# Mutating a minibinder against a bacterial copper-binding protein

The target is a copper-binding protein from bacteria, possibly a single domain of it.

Target sequence: MKKVILTVALAASTLIAFQACNNGGDNSSSTEIENTDVVPSGTYTGTANKVDPDEKEVYVKTSDGKMLELYFTDQTKLMQNGQTASFDALKEGQNLEVTVEKKGNRLEPMEVNIIQ

The binder is a 94-residue miniprotein with three helices.

Starting design: SIERIERRLPIVRRAKAFVKKNIKDPRLRRMIGRIIERTIRTIERNLRIIYRMRDRARRAGDRERLRRALLLEKDFEQDLYRFERLRARLRASQ

The two are predicted to dock like this:
């Protein structure tokens, strides 16, 4: 029974530090999606649910209802109309085909194709 | 509403917002950089404990403790990667 305290202590200490640090508060409606899914390596279709250009990050809601959190790396290919595109081409609401590799409890995007 | 007042922001979202707002202020960037480093070390320390919990539960055949340890492992490993990416962003902006 002694291990339950671990979870509470980490959450409290991390949360307090950033609450104190960012007192000037961005209260915009932009919300980080915390519960994302880990799926086997493979190719998935879905929509761009949220796009964060500062982090080069996209949240993909797959057709089977998973939420994939994908951070682009230098290895990630973004394709549109059969050609390489810059991250700026990726917009919320677009239909995507994403090829991901499972790396433990995270996903690495290898290729992202903008379909519509 | 009372619901909005009681809702807490995720820690990663607050860190991302602070960096976005203050990335051009060298003093604030150094301060948040130190906080991010400390957060990463704390997550890594707790992951070592979680791995021991997972391994003990697996050896004992304790399916409920194993399930809980695996959920904690997922949550902490995802947060670790999120903070590592944020650290990389701060370093690249210097």
């Amino acid at each position: 029974m002694k291990k339950v305290i671990l979870t509470v202590a980490l959450a409290a200490s991390t949360l307090i530090a950033f609450q104190a640090c960012n007192n000037g508060g961005d209260n915009s409606s932009s919300t980080e999606i915390e519960n994302t899914d880990v799926v086997p390596s493979g190719t998935y279709t879905g929509t761009a649910n949220k796009v964060d250009p500062d982090e080069k990050e996209v949240y993909v809601k797959t057709s089977d209802g998973k939420m994939l959190e994908l951070y682009f790396t230098d290895q990630t290919k973004l394709m549109q109309n059969g050609q390489t595109a810059s991250f700026d081409a990726l917009k919320e609401g677009q239909n995507l085909e994403v090829t991901v590799e499972k790396k433990g409890n995270r996903l690495e995007p290898m290729e992202v194709n903008i379909i519509q | 509403s009372i619901e909005r007042i009681e809702r807490r922001l995720p820690i990663v979202r607050r860190a991302k917002a602070f960096v976005k707002k203050n990335i051009k202020d060298p003093r604030l960037r150094r301060m948040i950089g130190r906080i991010i480093e400390r957060t990463i070390r704390t997550i890594e320390r707790n992951l070592r404990i979680i791995y021991r919990m997972r391994d003990r539960a697996r050896r004992a055949g304790d399916r409920e403790r194993l399930r809980r340890a695996l959920l904690l492992e997922k949550d902490f490993e995802q947060d670790l990667y999120r903070f590592e990416r944020l650290r990389a962003r701060l370093r690249a902006s210097q």

The site is rich in acidic residues, including E32, E34, D54, E55, E57 and E69, and also takes in Y71, N105 and R106. The starting design meets it with helices 1 and 3, and also lies against the target's hydrophobic N-terminal stretch. All structures and binding changes here are computed predictions, not measurements.

## Y81F

Binder Y81, in helix 3, rests against target Y71 and R106. The Y81F mutant is predicted to bind less strongly than the starting design, which we keep. Phenylalanine touches the same partners, but the binder shifts and loses contacts elsewhere, including that of its R82 with target Y71. The hydroxyl may help position the ring on this polar surface.

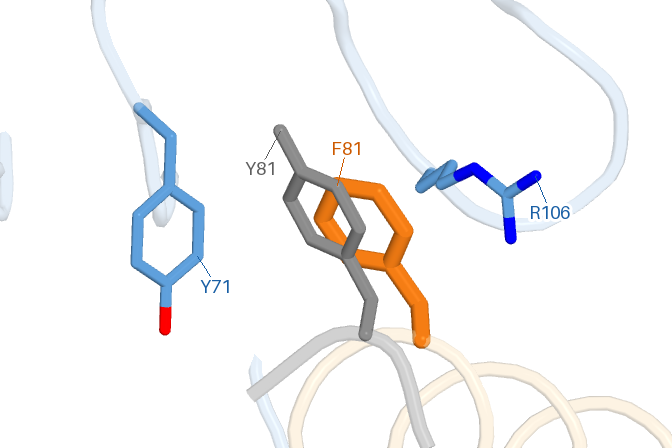
Y81F beside target Y71 and R106, with the old side chain in gray, the new one in orange and target residues in blue. Dashes in these pictures mark polar contacts in a single prediction; the text follows the consensus of the predictions, so the two can differ.

## R82Y

Binder R82, in helix 3, forms a salt bridge with target E69, hydrogen-bonds to the E34 backbone and leans on Y71. After R82Y, the binder is expected to show a large loss in affinity. The mutant cannot be placed reliably on the target, so its contacts are unknown. Removing a positive charge from an acidic patch is the likely cause.

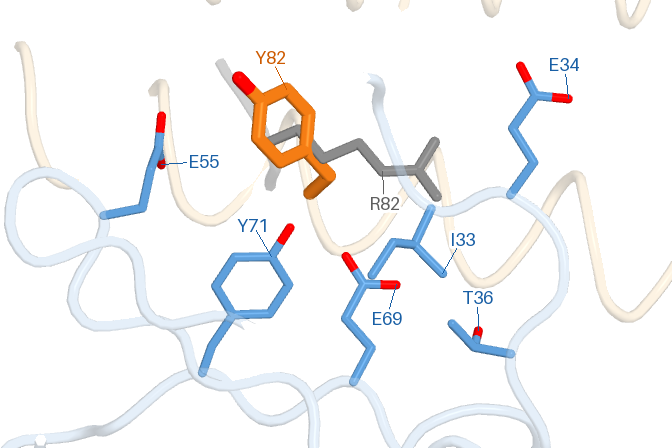
R82Y with target I33, E34, T36, E55, E69 and Y71.

## D79N

Binder D79, in helix 3, makes no lasting contact with the target. The prediction is that D79N strengthens binding, and it is carried forward. Asparagine finds no partner either, though the binder shifts. Shedding a negative charge may ease repulsion from the acidic site, but the contacts do not explain the gain.

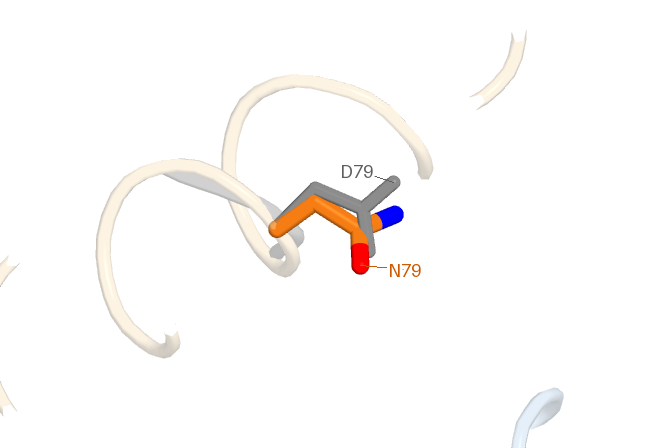
D79N, with the old binder overlaid on the new pose.

## R8G

Binder R8, in helix 1, has no regular partner on the target. The R8G mutant is modelled to bind about as strongly as the best design so far, and is set aside. Glycine also stays out of contact, while a shift brings binder K20 against target D54. The arginine appears dispensable.

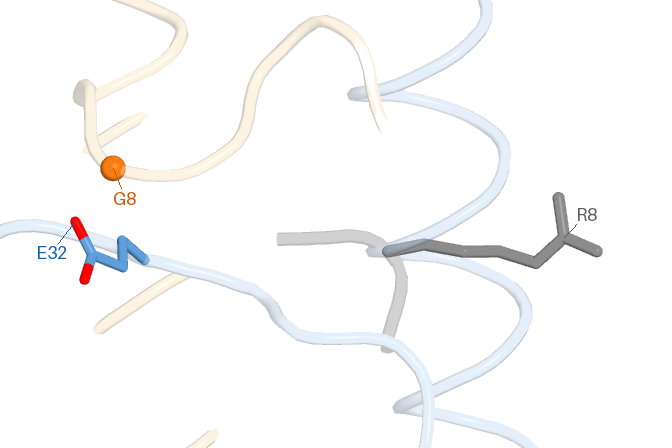
R8G with target E32.

## D75Y

Binder D75, in helix 3, only grazes target N35. After D75Y, predicted affinity stays level with the best design so far, so D75 remains. Tyrosine brushes target E34 instead, suggesting that this position is too peripheral for a ring to add much.

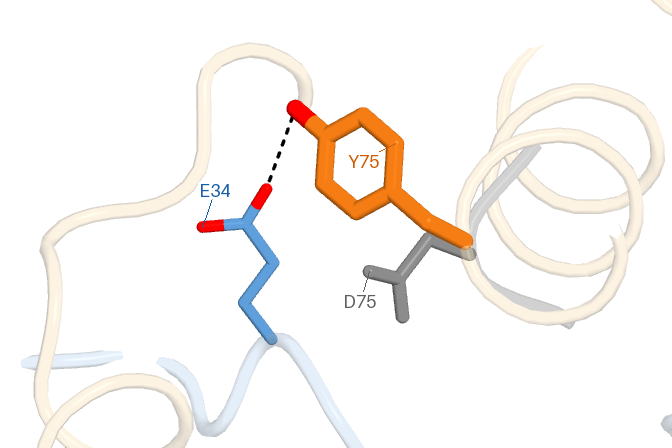
D75Y with target E34.

## K16V

Binder K16, in helix 1, touches target E55, forms a salt bridge with E57 and hydrogen-bonds to Y71. We expect K16V to leave binding roughly unchanged, and it is not kept. Valine loses these contacts, but binder K20 trades target D54 for salt bridges with D52 and E57, and binder R13 meets target E34. This rearrangement may offset the loss.

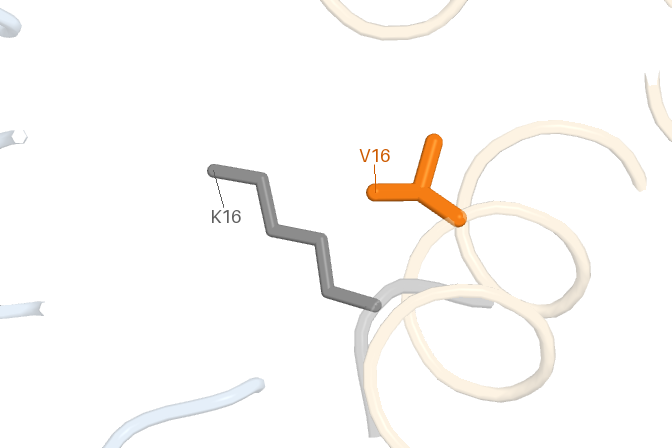
K16V, with the old binder overlaid on the new pose.

## R8T

Binder position 8 still holds an arginine with no stable target contact. The R8T mutant is predicted to bind more strongly than the best design so far, so R8T joins D79N.

Threonine makes no stable contact either, but the binder repositions. Its K20 moves from target D54 to D52, its K24 pairs with D54, and its K16 releases target E57 and Y71. The gain is probably indirect. Since glycine brings no such gain, removing arginine cannot be the whole explanation.

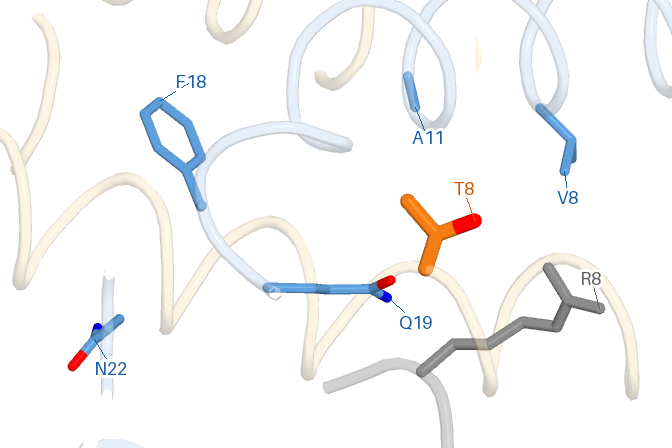
R8T with target V8, A11, F18, Q19 and N22.

## I11V

Binder I11, in helix 1, now lightly touches target L15. After I11V, computed affinity is on a par with the best design so far, and I11 stays. The smaller valine skims target F18, so one marginal hydrophobic contact seems to replace another.

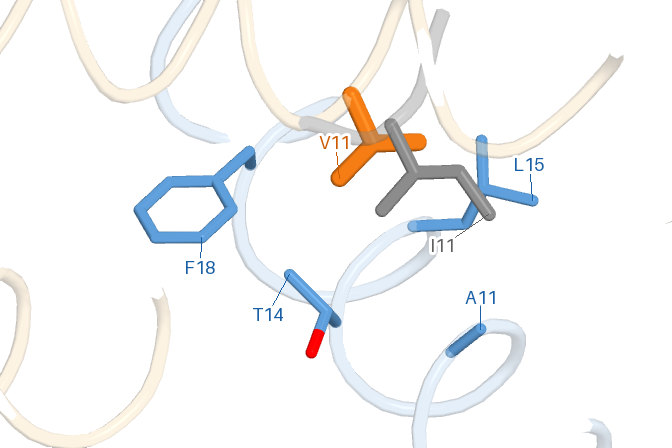
I11V with target A11, T14, L15 and F18.

## F18W

The binder's F18, in helix 1, makes glancing contact with the target's own F18. The prediction is that F18W greatly weakens binding. Tryptophan holds no lasting contact. Binder K16 and K20 return to earlier partners, and the bridge from binder K24 to target D54 disappears. The bulkier ring may disfavor the arrangement that came with R8T.

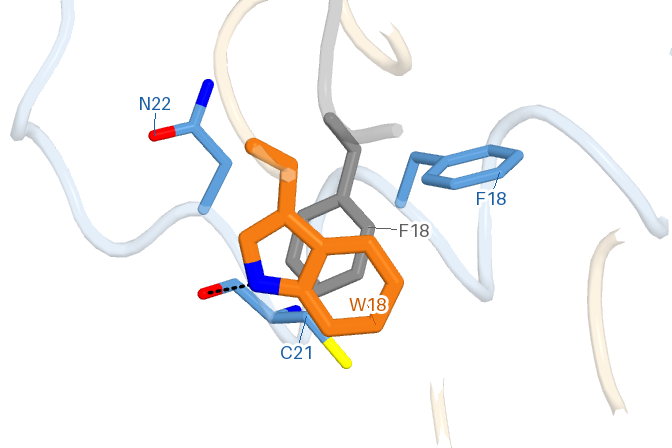
Binder F18W with target F18, C21 and N22.

## R4F

Binder R4, early in helix 1, has no consistent target contact. The R4F mutant is modelled to bind far less strongly than the best design so far. Phenylalanine gains no partner. Binder K16 returns to target E57 and Y71, while binder K20, K24 and Q78 lose their links to target D52, D54 and T36, respectively. The shift may account for the loss, though local contacts do not show why it happens.

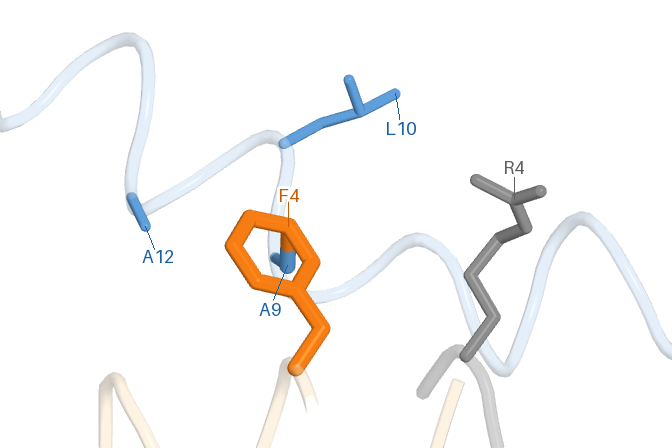
R4F with target A9, L10 and A12.

## K16R

In the best design so far, binder K16 forms a salt bridge with target E34. After K16R, the binder is expected to gain affinity, and the mutation is carried forward with D79N+R8T.

Arginine bridges target E32, E34 and E69, and hydrogen-bonds to Y59 and the I33 backbone. Nearby, binder R13 gains a hydrogen bond to target N35. The charge is unchanged, so shape probably matters: the broad guanidinium group can donate hydrogen bonds across a wider span than lysine's amine, which suits clustered carboxylates.

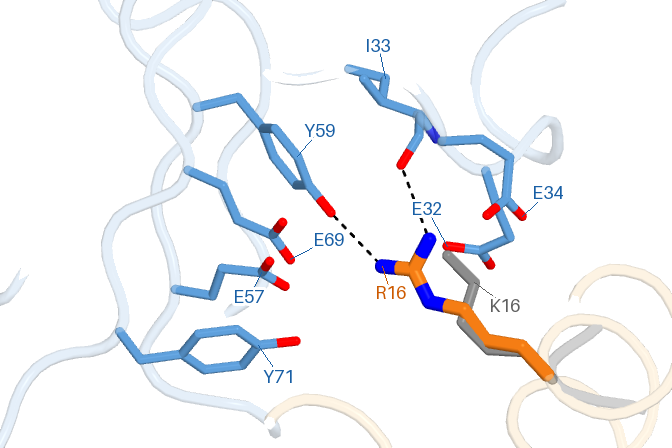
K16R with target E32, I33, E34, E57, Y59, E69 and Y71.

## R34W

Binder R34, in helix 2, does not engage the target steadily. We expect R34W to leave binding about the same, and it is not adopted. Tryptophan is likewise unengaged. A shift brings binder F18 against target A17 and binder R45 against target L6, apparently to little effect.

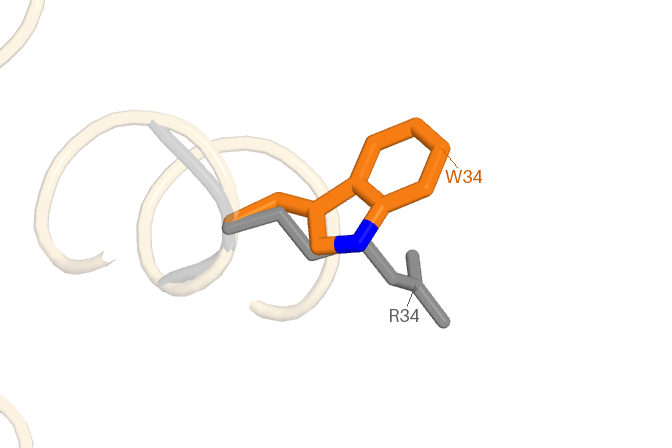
R34W, with the old binder overlaid on the new pose.

## R82M

Binder R82 now pairs with target E34 and E69, while still bonding to the E34 backbone and lying against Y71. The R82M mutant is predicted to bind far less strongly than the best design so far. Methionine touches target E55 and Y71 but makes no salt bridge, and binder R16 loses its bonds to target I33 and E34. Together with R82Y, this suggests that packing cannot replace the charged group.

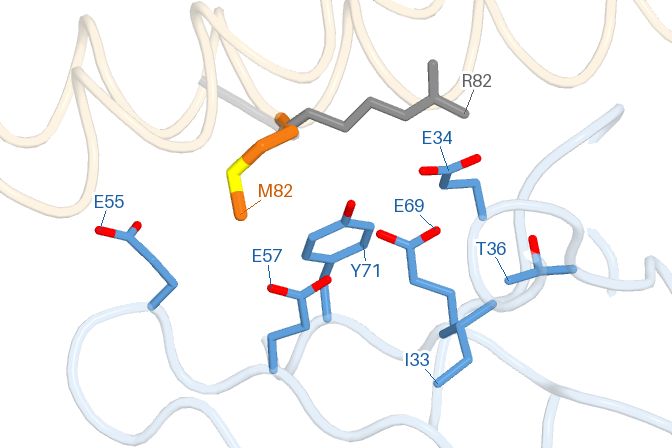
R82M with target I33, E34, T36, E55, E57, E69 and Y71.

## E77D

Binder E77, in helix 3, hydrogen-bonds to target N105. After E77D, modelled affinity roughly matches the best design so far, so E77 stays. The shorter aspartate touches N105 without that bond, and both it and binder E84 form salt bridges with target R106. The gains and the loss seem to balance.

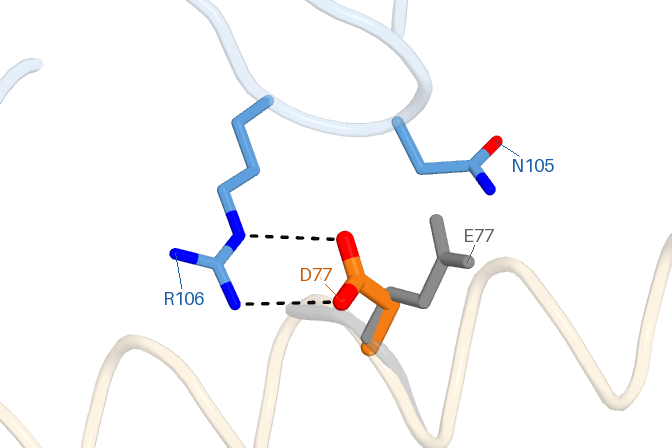
E77D with target N105 and R106.

## R16T

Binder R16 contacts target E32, I33, E34, Y59 and E69. The prediction is that R16T sharply weakens binding. Threonine keeps none of these contacts, and binder R82 also loses its salt bridge to target E34. A short, neutral side chain presumably cannot reach the acidic cluster or help hold it in place for R82.

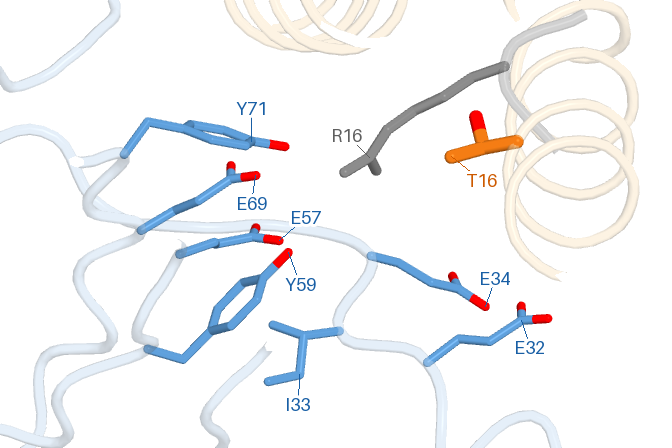
R16T with target E32, I33, E34, E57, Y59, E69 and Y71.

## R16Y

This mutation again replaces binder R16, with its salt bridges to target E32, E34 and E69 and hydrogen bonds to I33 and Y59. The R16Y mutant is computed to bind less strongly than the best design so far. Tyrosine only brushes target E32 and Y71, and binder R82 again loses its bridge to E34. The ring's bulk, or a new bridge from binder R85 to target E55, may explain why the loss is smaller than with threonine.

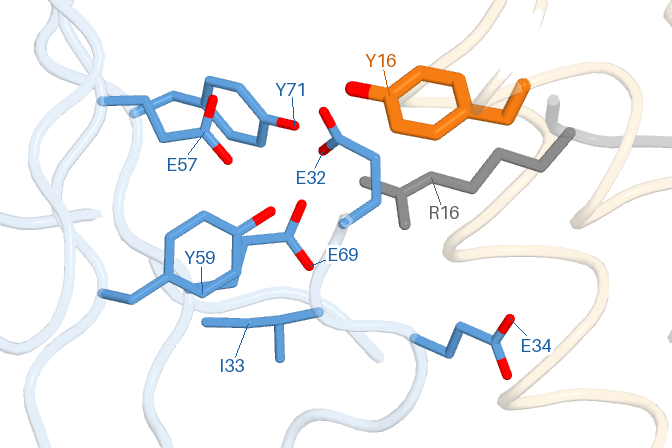
R16Y with target E32, I33, E34, E57, Y59, E69 and Y71.

## R8T+K16R+D79N

The best design overall carries R8T+K16R+D79N. It is predicted to bind far more strongly than the starting design, and its interface is modelled with confidence.

Final design: SIERIERTLPIVRRARAFVKKNIKDPRLRRMIGRIIERTIRTIERNLRIIYRMRDRARRAGDRERLRRALLLEKDFEQNLYRFERLRARLRASQ

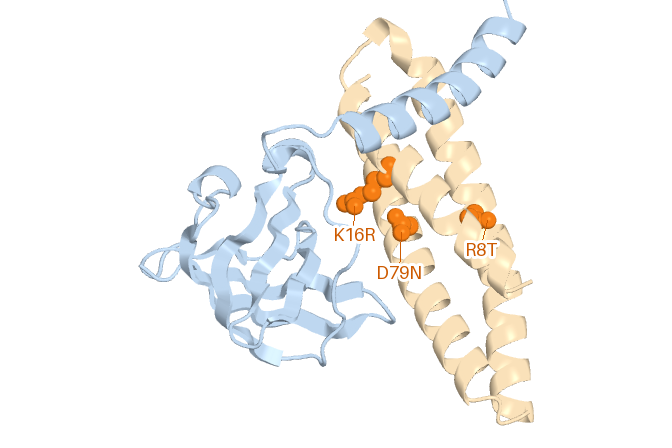
The final complex, with the target in pale blue, the binder in pale orange and the side chains changed by R8T+K16R+D79N as orange spheres.

## What this target wants from a binder

The predictions favor long, positively charged side chains facing the acidic site. Arginines at binder positions 16 and 82 are central, sharing target E34 and E69. Around them, binder R13, K20, K24 and R89 form salt bridges across target E32, E34, D52, D54 and E55, while binder R85 bonds to the target backbone.

Helix 3 also supplies polar contacts from K74, E77 and Q78 to the target loops at T36 and N105, with aspartate tolerated at 77. At binder position 81, tyrosine is preferred to phenylalanine against target Y71 and R106. Threonine at 8 and asparagine at 79 are favored despite making no steady contact.

The predictions argue against neutral replacements for binder R16 or R82, and against F18W and R4F, both of which rearrange distant salt bridges. Even a residue outside the interface should be judged by what happens to the whole charged network.